Student: What does the target offer on the surface that the binder covers? The target is a bacterial MoaD/ThiS family protein, and the binder is a minibinder of 75 residues. These are the two sequences to begin from.
Target: MRCWTTIMPAGAGQMTASQGRKNWQSSALTDTITIRLFSTLGRFARGGKTEFDLEWHPGMQVQDVLNILKIPETAERVILVNSRYSEPDKELLPQDTIVLFPPMTGG
Starting binder: PSAPDIVNAGVDAENGTPKEMEKMIKRAIKYVKKKGDKKSVKKLKKLYKKFLKSKDPKETFKKAMSNFVMFLKNQ

Modelled complex:
């Protein structure tokens, strides 16, 4: 029973089976949306990029994007989906482009 | 140019030259002028003058574009 050091290796042998890498193959055309952060909203950028993609899911709304980026509801921002004004409850489609603009305040 | 075209080109101009930024502020003013909103035109013209004098034209440009987008929201 206590000779199970072979079942607790550094994980090198198990990594070949534990990957589960098949997720990306069926989504070679993975549905995505594009996020563009304007001006001071760039502070919510992922990896320092103000334009990037997020995975899209059926039923996804702009609010889900705001939550993912941790943009608080109290932060004033104008939401444009495909360059049209939208509200946080706007349901998104694959390949939608979301542009977020900050308020005009400050000088 | 339509409002969506101005918005998209304005977002692109954030990483462009001051001349590109100036062009976009002027287009936004022209659009708002066409809509007859004199108060919004006055605000954008004030930001345009500030842009021309600014040591940080990108910052003033961002404010002008946000002002334009807020005008679109409130139409």
């Amino acid at each position: 029973m206590r000779c199970w050091t072979t079942i607790m290796p550094a994980g090198a042998g198990q990594m070949t089976a534990s990957q589960g890498r098949k997720n990306w193959q069926s989504s070679a055309l993975t549905d995505t949306i594009t996020i563009r952060l304007f001006s001071t909203l760039g502070r919510f950028a992922r990896g320092g990029k103000t334009e990037f993609d997020l995975e899209w899911h059926p039923g996804m709304q702009v609010q889900d994007v705001l939550n993912i980026l941790k943009i608080p509801e109290t932060a004033e921002r104008v939401i444009l989906v495909n360059s049209r004004y939208s509200e946080p409850d706007k349901e998104l489609l694959p390949q939608d482009t979301i542009v977020l603009f900050p308020p005009m305040t400050g000088g | 140019p339509s409002a969506p075209d101005i918005v998209n080109a304005g977002v692109d101009a954030e990483n462009g030259t001051p001349k590109e930024m100036e062009k976009m502020i002027k287009r936004a003013i022209k659009y708002v002028k066409k809509k007859g909103d004199k108060k919004s035109v006055k605000k954008l013209k004030k930001l345009y003058k500030k842009f021309l004098k600014s040591k940080d034209p990108k910052e003033t440009f961002k404010k002008a574009m946000s002002n334009f987008v807020m005008f679109l929201k409130n139409q």

Tutor: The surface is a patch of strands edged by loops. The strands supply greasy side chains (L37, F38, V78, L80, V99, F101) and one positive charge, R36. Around them lie loop residues S39, S83, Y85, M104, T105, G106 and G107. So the target offers oily ground, a charge, and loop backbone that can hydrogen-bond. The structures are all computed models, and the effects on binding are predictions made by scoring those modelled interfaces; nothing here is measured. "The parent" means the best design so far, at first the starting binder, whose placement on the target the model leaves uncertain.

Student: Start with V11F, in the binder's helix 1. What does V11 touch in the parent?

Tutor: Nothing that can be stated, because the parent has no reliable placement. The design scores below the parent, which stays as it is. F11 has no dependable placement either, so the contacts can't say why the larger aromatic ring does worse.

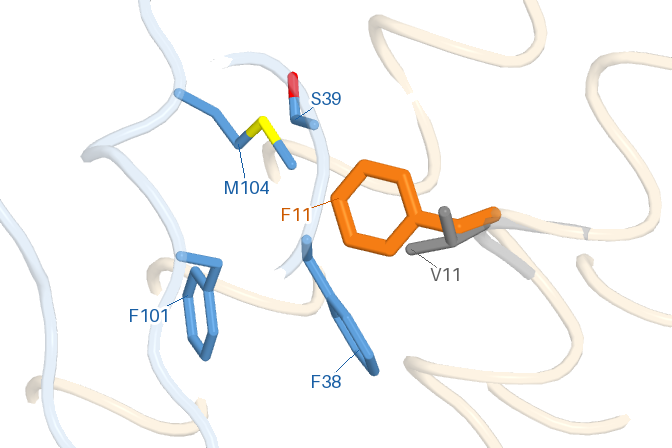
V11F, with the old side chain in gray, the new one in orange and target residues F38, S39, F101 and M104 in blue; the old binder is laid onto the new pose. Throughout, dashed lines are the polar contacts of just the one model drawn; the discussion ignores those that don't recur across predictions.

Student: Next, two mutations together: I6V in helix 1 and R27L in helix 2. The old contacts are still unknown, I take it?

Tutor: They are. This design scores above the parent and replaces it, so V6 and L27 carry forward. The model now settles on a placement, yet neither new residue holds a steady contact with the target. Any benefit is probably indirect, and the pair can't be split to say which mutation supplies it.

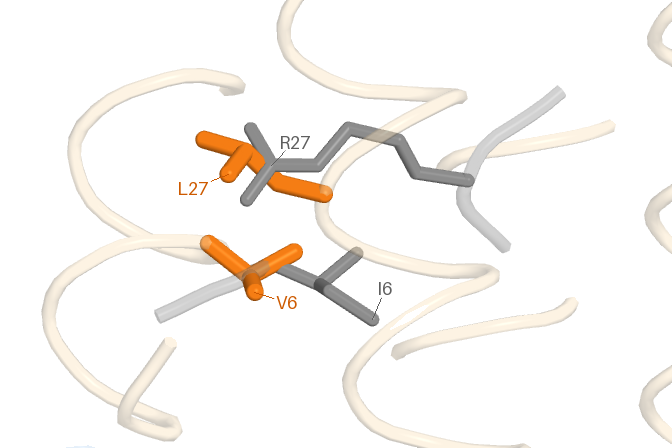
I6V and R27L, with no target residue close enough to be drawn.

Student: Now M70D, in helix 4. In the parent, M70 lies against the target's M104. What does an acid do there?

Tutor: It scores below the parent, so M70 stays. The model also loses its firm placement of the binder, leaving no contact to report for D70. A likely reason is that a charged side chain is a poor partner for the oily M104.

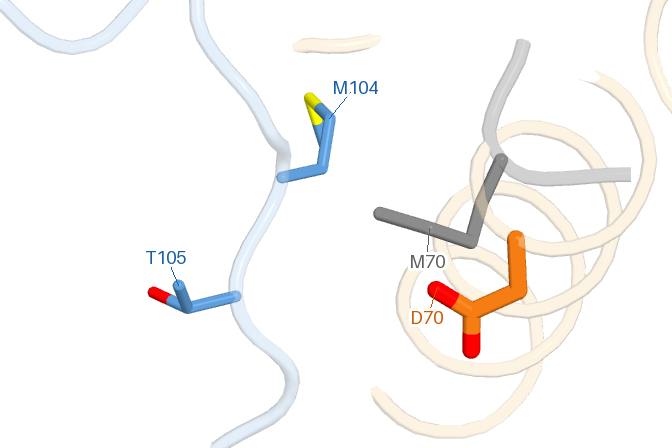
M70D, with target residues M104 and T105.

Student: Then E14D in helix 1. E14 packs against F38 and hydrogen-bonds to the backbone of S39. Aspartate keeps the charge but is shorter.

Tutor: This design scores far above the parent, and D14 carries forward. The listed contacts are the same as before: D14 packs against F38 and bonds to the backbone of S39. They don't explain so large a gain; perhaps the shorter acid simply fits better.

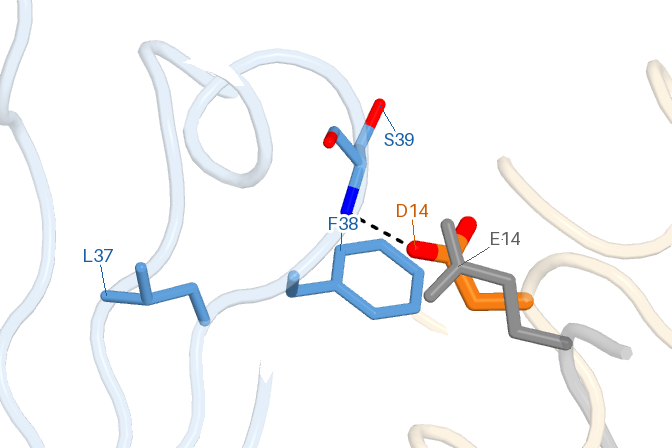
E14D, with target residues L37, F38 and S39.

Student: Two mutations in helix 1 come next, N8W and D14I. N8 hydrogen-bonds to R36, and D14 has the F38 and S39 contacts you just described.

Tutor: Together they put the design far below the parent, which is kept. The placement becomes unreliable, so neither W8 nor I14 has a contact we can trust. Both mutations swap a polar side chain for an oily one, which may cost the hydrogen bonds to R36 and S39. Nothing here separates the two.

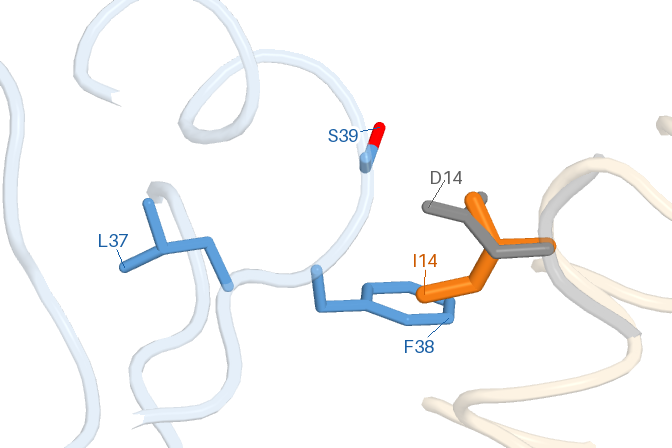
D14I, with target residues L37, F38 and S39; the variant is laid onto the earlier design's pose.

Student: What about L72S in helix 4? L72 only grazes L80, S83 and Y85.

Tutor: Even so, the design scores far below the parent, and L72 stays. The model no longer places the binder with confidence. Serine is smaller and more polar, so some oily contact is presumably lost, but such light touches don't account for a drop this large.

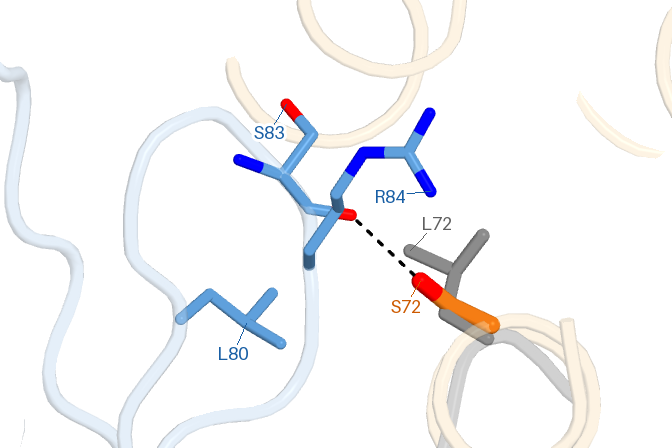
L72S, with target residues L80, S83 and R84.

Student: V69I is a gentler change, also in helix 4. V69 sits against V78, F101 and M104, and isoleucine adds just one carbon.

Tutor: It scores below the parent, so valine remains. I69 meets the same three residues, so the contacts don't show what goes wrong. The extra bulk may be slightly too much for the space.

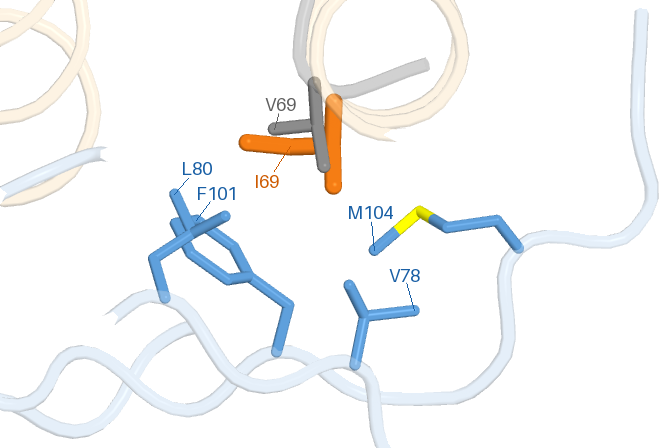
V69I, with target residues V78, L80, F101 and M104.

Student: Back in helix 1, D12Q. D12 forms a salt bridge with R36. Can a neutral side chain of similar character stand in?

Tutor: The prediction says no: this design falls far below the parent, and D12 is kept. Q12 makes only slight contact with R36, and elsewhere V69 lets go of M104. Glutamine has no charge to pair with arginine's, which is the likely cost.

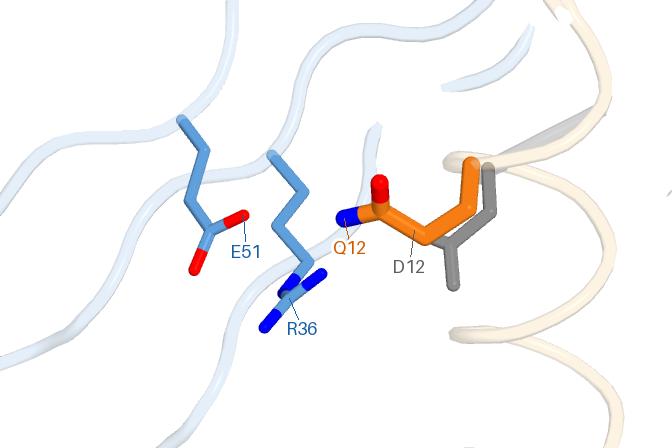
D12Q, with target residues R36 and E51.

Student: K62N, in helix 4, swaps a long positive side chain for a short neutral one. K62 makes light contact with S39.

Tutor: The design scores level with the parent, which isn't replaced. N62 makes an equally light contact, now with F38. One weak touch replaces another, which fits the lack of change.

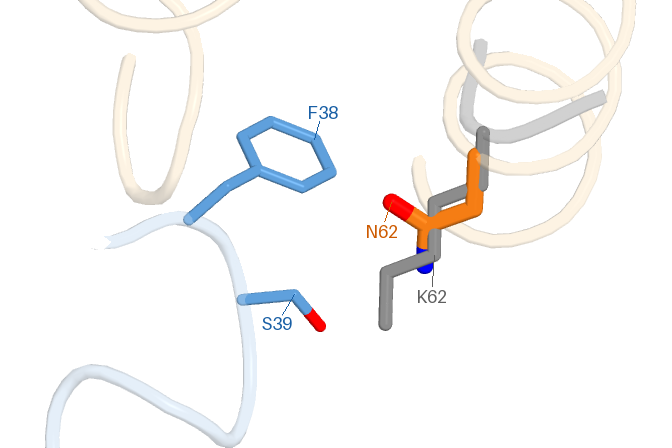
K62N, with target residues F38 and S39.

Student: And K62L, at the same position? The parent still has K62 with its light touch on S39.

Tutor: This one scores above the parent, and L62 carries forward. Leucine packs properly against F38, where asparagine only brushed it. An oily side chain beside an aromatic ring is a sensible match, and probably the source of the gain.

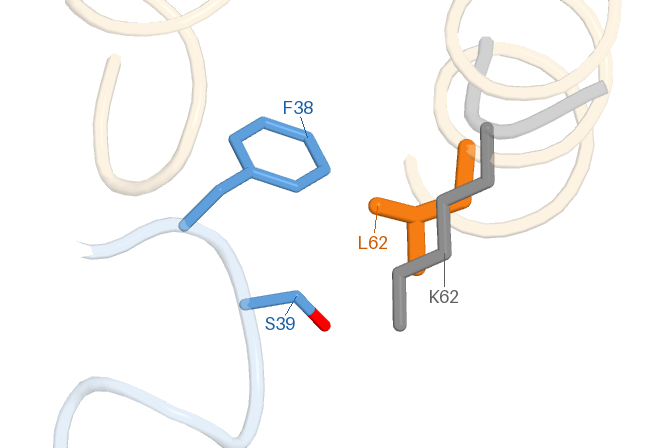
K62L, with target residues F38 and S39.

Student: V11F again, but on a parent that now has V6, L27, D14 and L62. This time V11 has a known contact: it packs against R36.

Tutor: The design scores far below the parent, so V11 stays. The binder's placement turns uncertain, and F11 has no contact to describe. Phenylalanine is much larger than valine and may not fit where V11 sits.

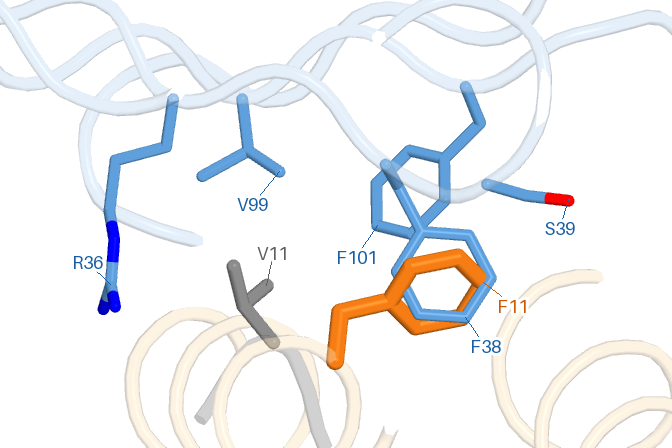
V11F on the later parent, with target residues R36, F38, S39, V99 and F101; the variant is laid onto the earlier design's pose.

Student: S40T is in helix 3, where S40 has no steady contact with the target.

Tutor: It scores about the same as the parent, which is retained. T40 doesn't hold a contact either. A small change away from the interface would be expected to matter little.

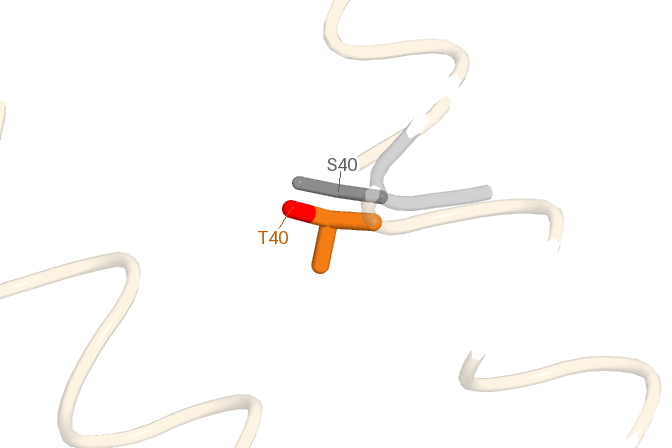
S40T, with no target residue close enough to be drawn.

Student: Would V11I be a milder test of that helix 1 position? V11 still packs against R36.

Tutor: Milder in chemistry, but the design again scores far below the parent, and valine is kept. I11 packs against R36 and also reaches V99. It gains a contact and still loses ground, so counting contacts misleads here. The added bulk may strain the fit.

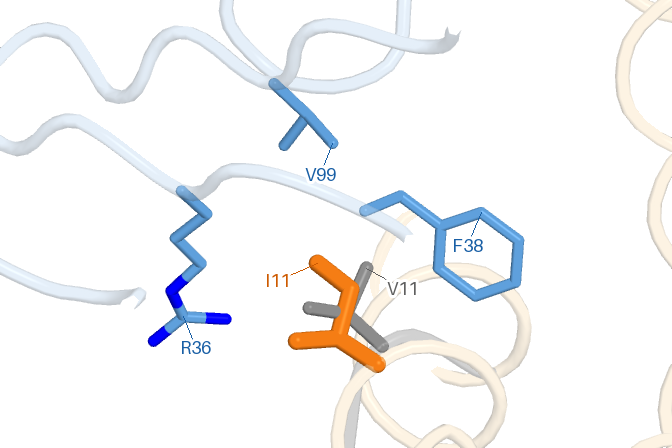
V11I, with target residues R36, F38 and V99.

Student: Then go smaller, with V11A. The old contact is the same, V11 against R36.

Tutor: That also lands far below the parent, which doesn't change. A11 packs against R36 and F38, S66 gains F101, and V69 gains L80. However, F61 and L62 both come away from F38. The smaller side chain may let the helices settle differently, at the expense of that packing.

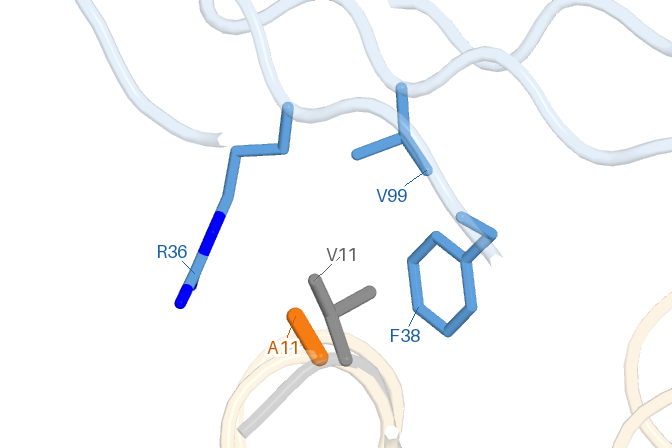
V11A, with target residues R36, F38 and V99.

Student: V11Q puts a polar side chain in the same place, next to R36. Could it do more than pack?

Tutor: It does, and the design still scores far below the parent, so V11 holds its place. Q11 hydrogen-bonds to R36 and packs against R36, F38 and V99. In exchange, D12 loses its salt bridge with R36 and L62 loses F38. The new hydrogen bond probably doesn't repay a lost charge pair.

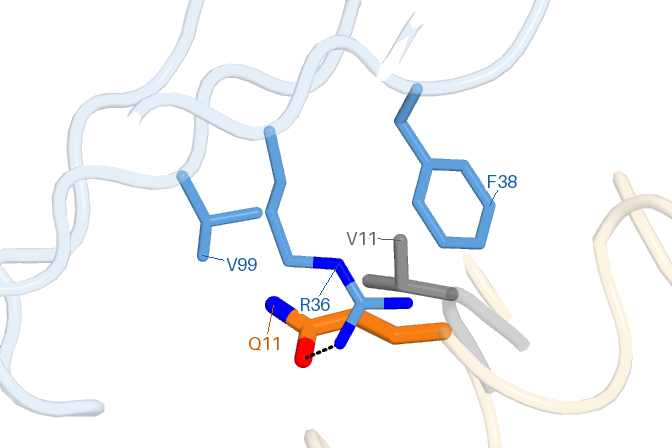
V11Q, with target residues R36, F38 and V99.

Student: K63A, in helix 4, trims a long side chain. K63 packs against G107.

Tutor: There is no real difference in score, and the parent stays. A63 has only a faint contact with G107. Since little changes when most of the side chain goes, the lysine's packing there seems to contribute little.

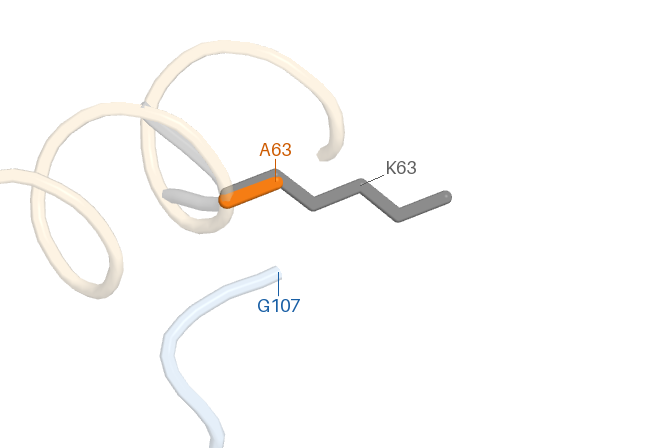
K63A, with target residue G107.

Student: E20D, in helix 2, shortens an acid that has no steady contact with the target.

Tutor: It matches the parent in score and doesn't replace it. D20 makes no lasting contact either. The charge is kept and the interface is untouched, so a flat result is reasonable.

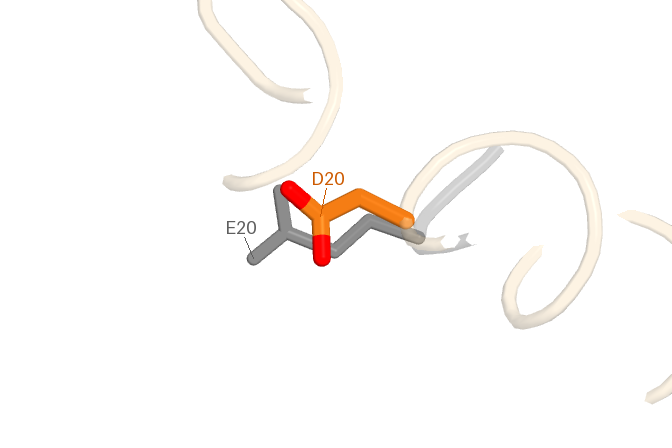
E20D, with no target residue close enough to be drawn.

Student: Now a pair in helix 1, P4Q with V11I. P4 packs against S83, and V11 against R36.

Tutor: The pair scores below the parent, which remains. Q4 has only a weak contact with S83, I11 packs against R36 and V99, and D12 loses its salt bridge with R36. That lost charge pair may be part of the cost. V11I also falls short alone, but the pair doesn't show what P4Q does by itself.

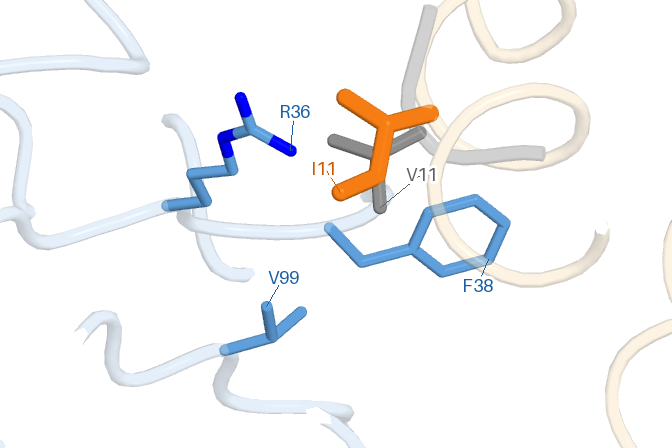
V11I from the paired design, with target residues R36, F38 and V99.

Student: Which design is the overall best, then?

Tutor: The one made by K62L. It carries I6V, R27L, E14D and K62L, scores far above the starting binder, and has a confidently modelled interface.
Final binder: PSAPDVVNAGVDADNGTPKEMEKMIKLAIKYVKKKGDKKSVKKLKKLYKKFLKSKDPKETFLKAMSNFVMFLKNQ

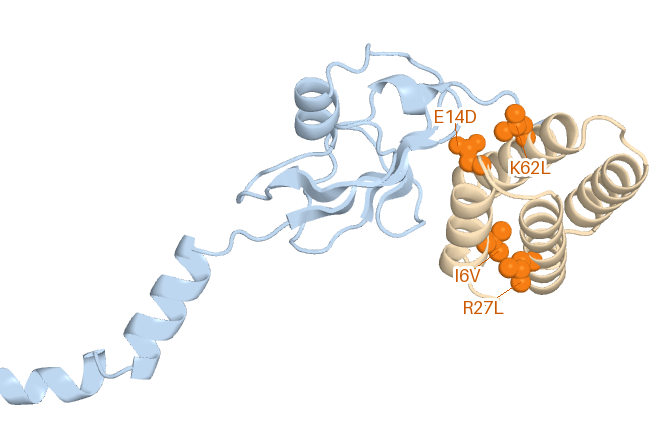
The whole final complex, with the target in pale blue, the binder in pale orange and the side chains that differ from the start as orange spheres.

Student: So what does this target want from a binder?

Tutor: The predictions favor two helices, 1 and 4, that combine oily packing with a few well-placed polar groups. For R36, keep an acid at position 12, since neutral glutamine does far worse. N8 also hydrogen-bonds to R36, but it was changed only alongside D14. At 14, a short acid is favored over a longer one, packing on F38 and bonding to the backbone of S39.

Around F38, use oily side chains: L62 improves on lysine, while asparagine doesn't, and F61 and M65 pack there too, though neither was varied. Keep valine at 69, against V78 and F101, and an oily residue at 70, beside M104; aspartate there is unfavorable. L72 should stay in preference to serine, even though its contacts are slight. S66 bonds to the backbone of T105 and G106, an untested but sensible role for a small polar side chain.

Position 11 is the strictest: phenylalanine, isoleucine, alanine and glutamine all score far below valine in the later parent, even when they add contacts. Avoid trading the D12 salt bridge or the packing on F38 for new touches elsewhere. Positions 20, 40 and 63 tolerate the changes tried, so they look like safer places to adjust other properties. What I6V and R27L each contribute remains open.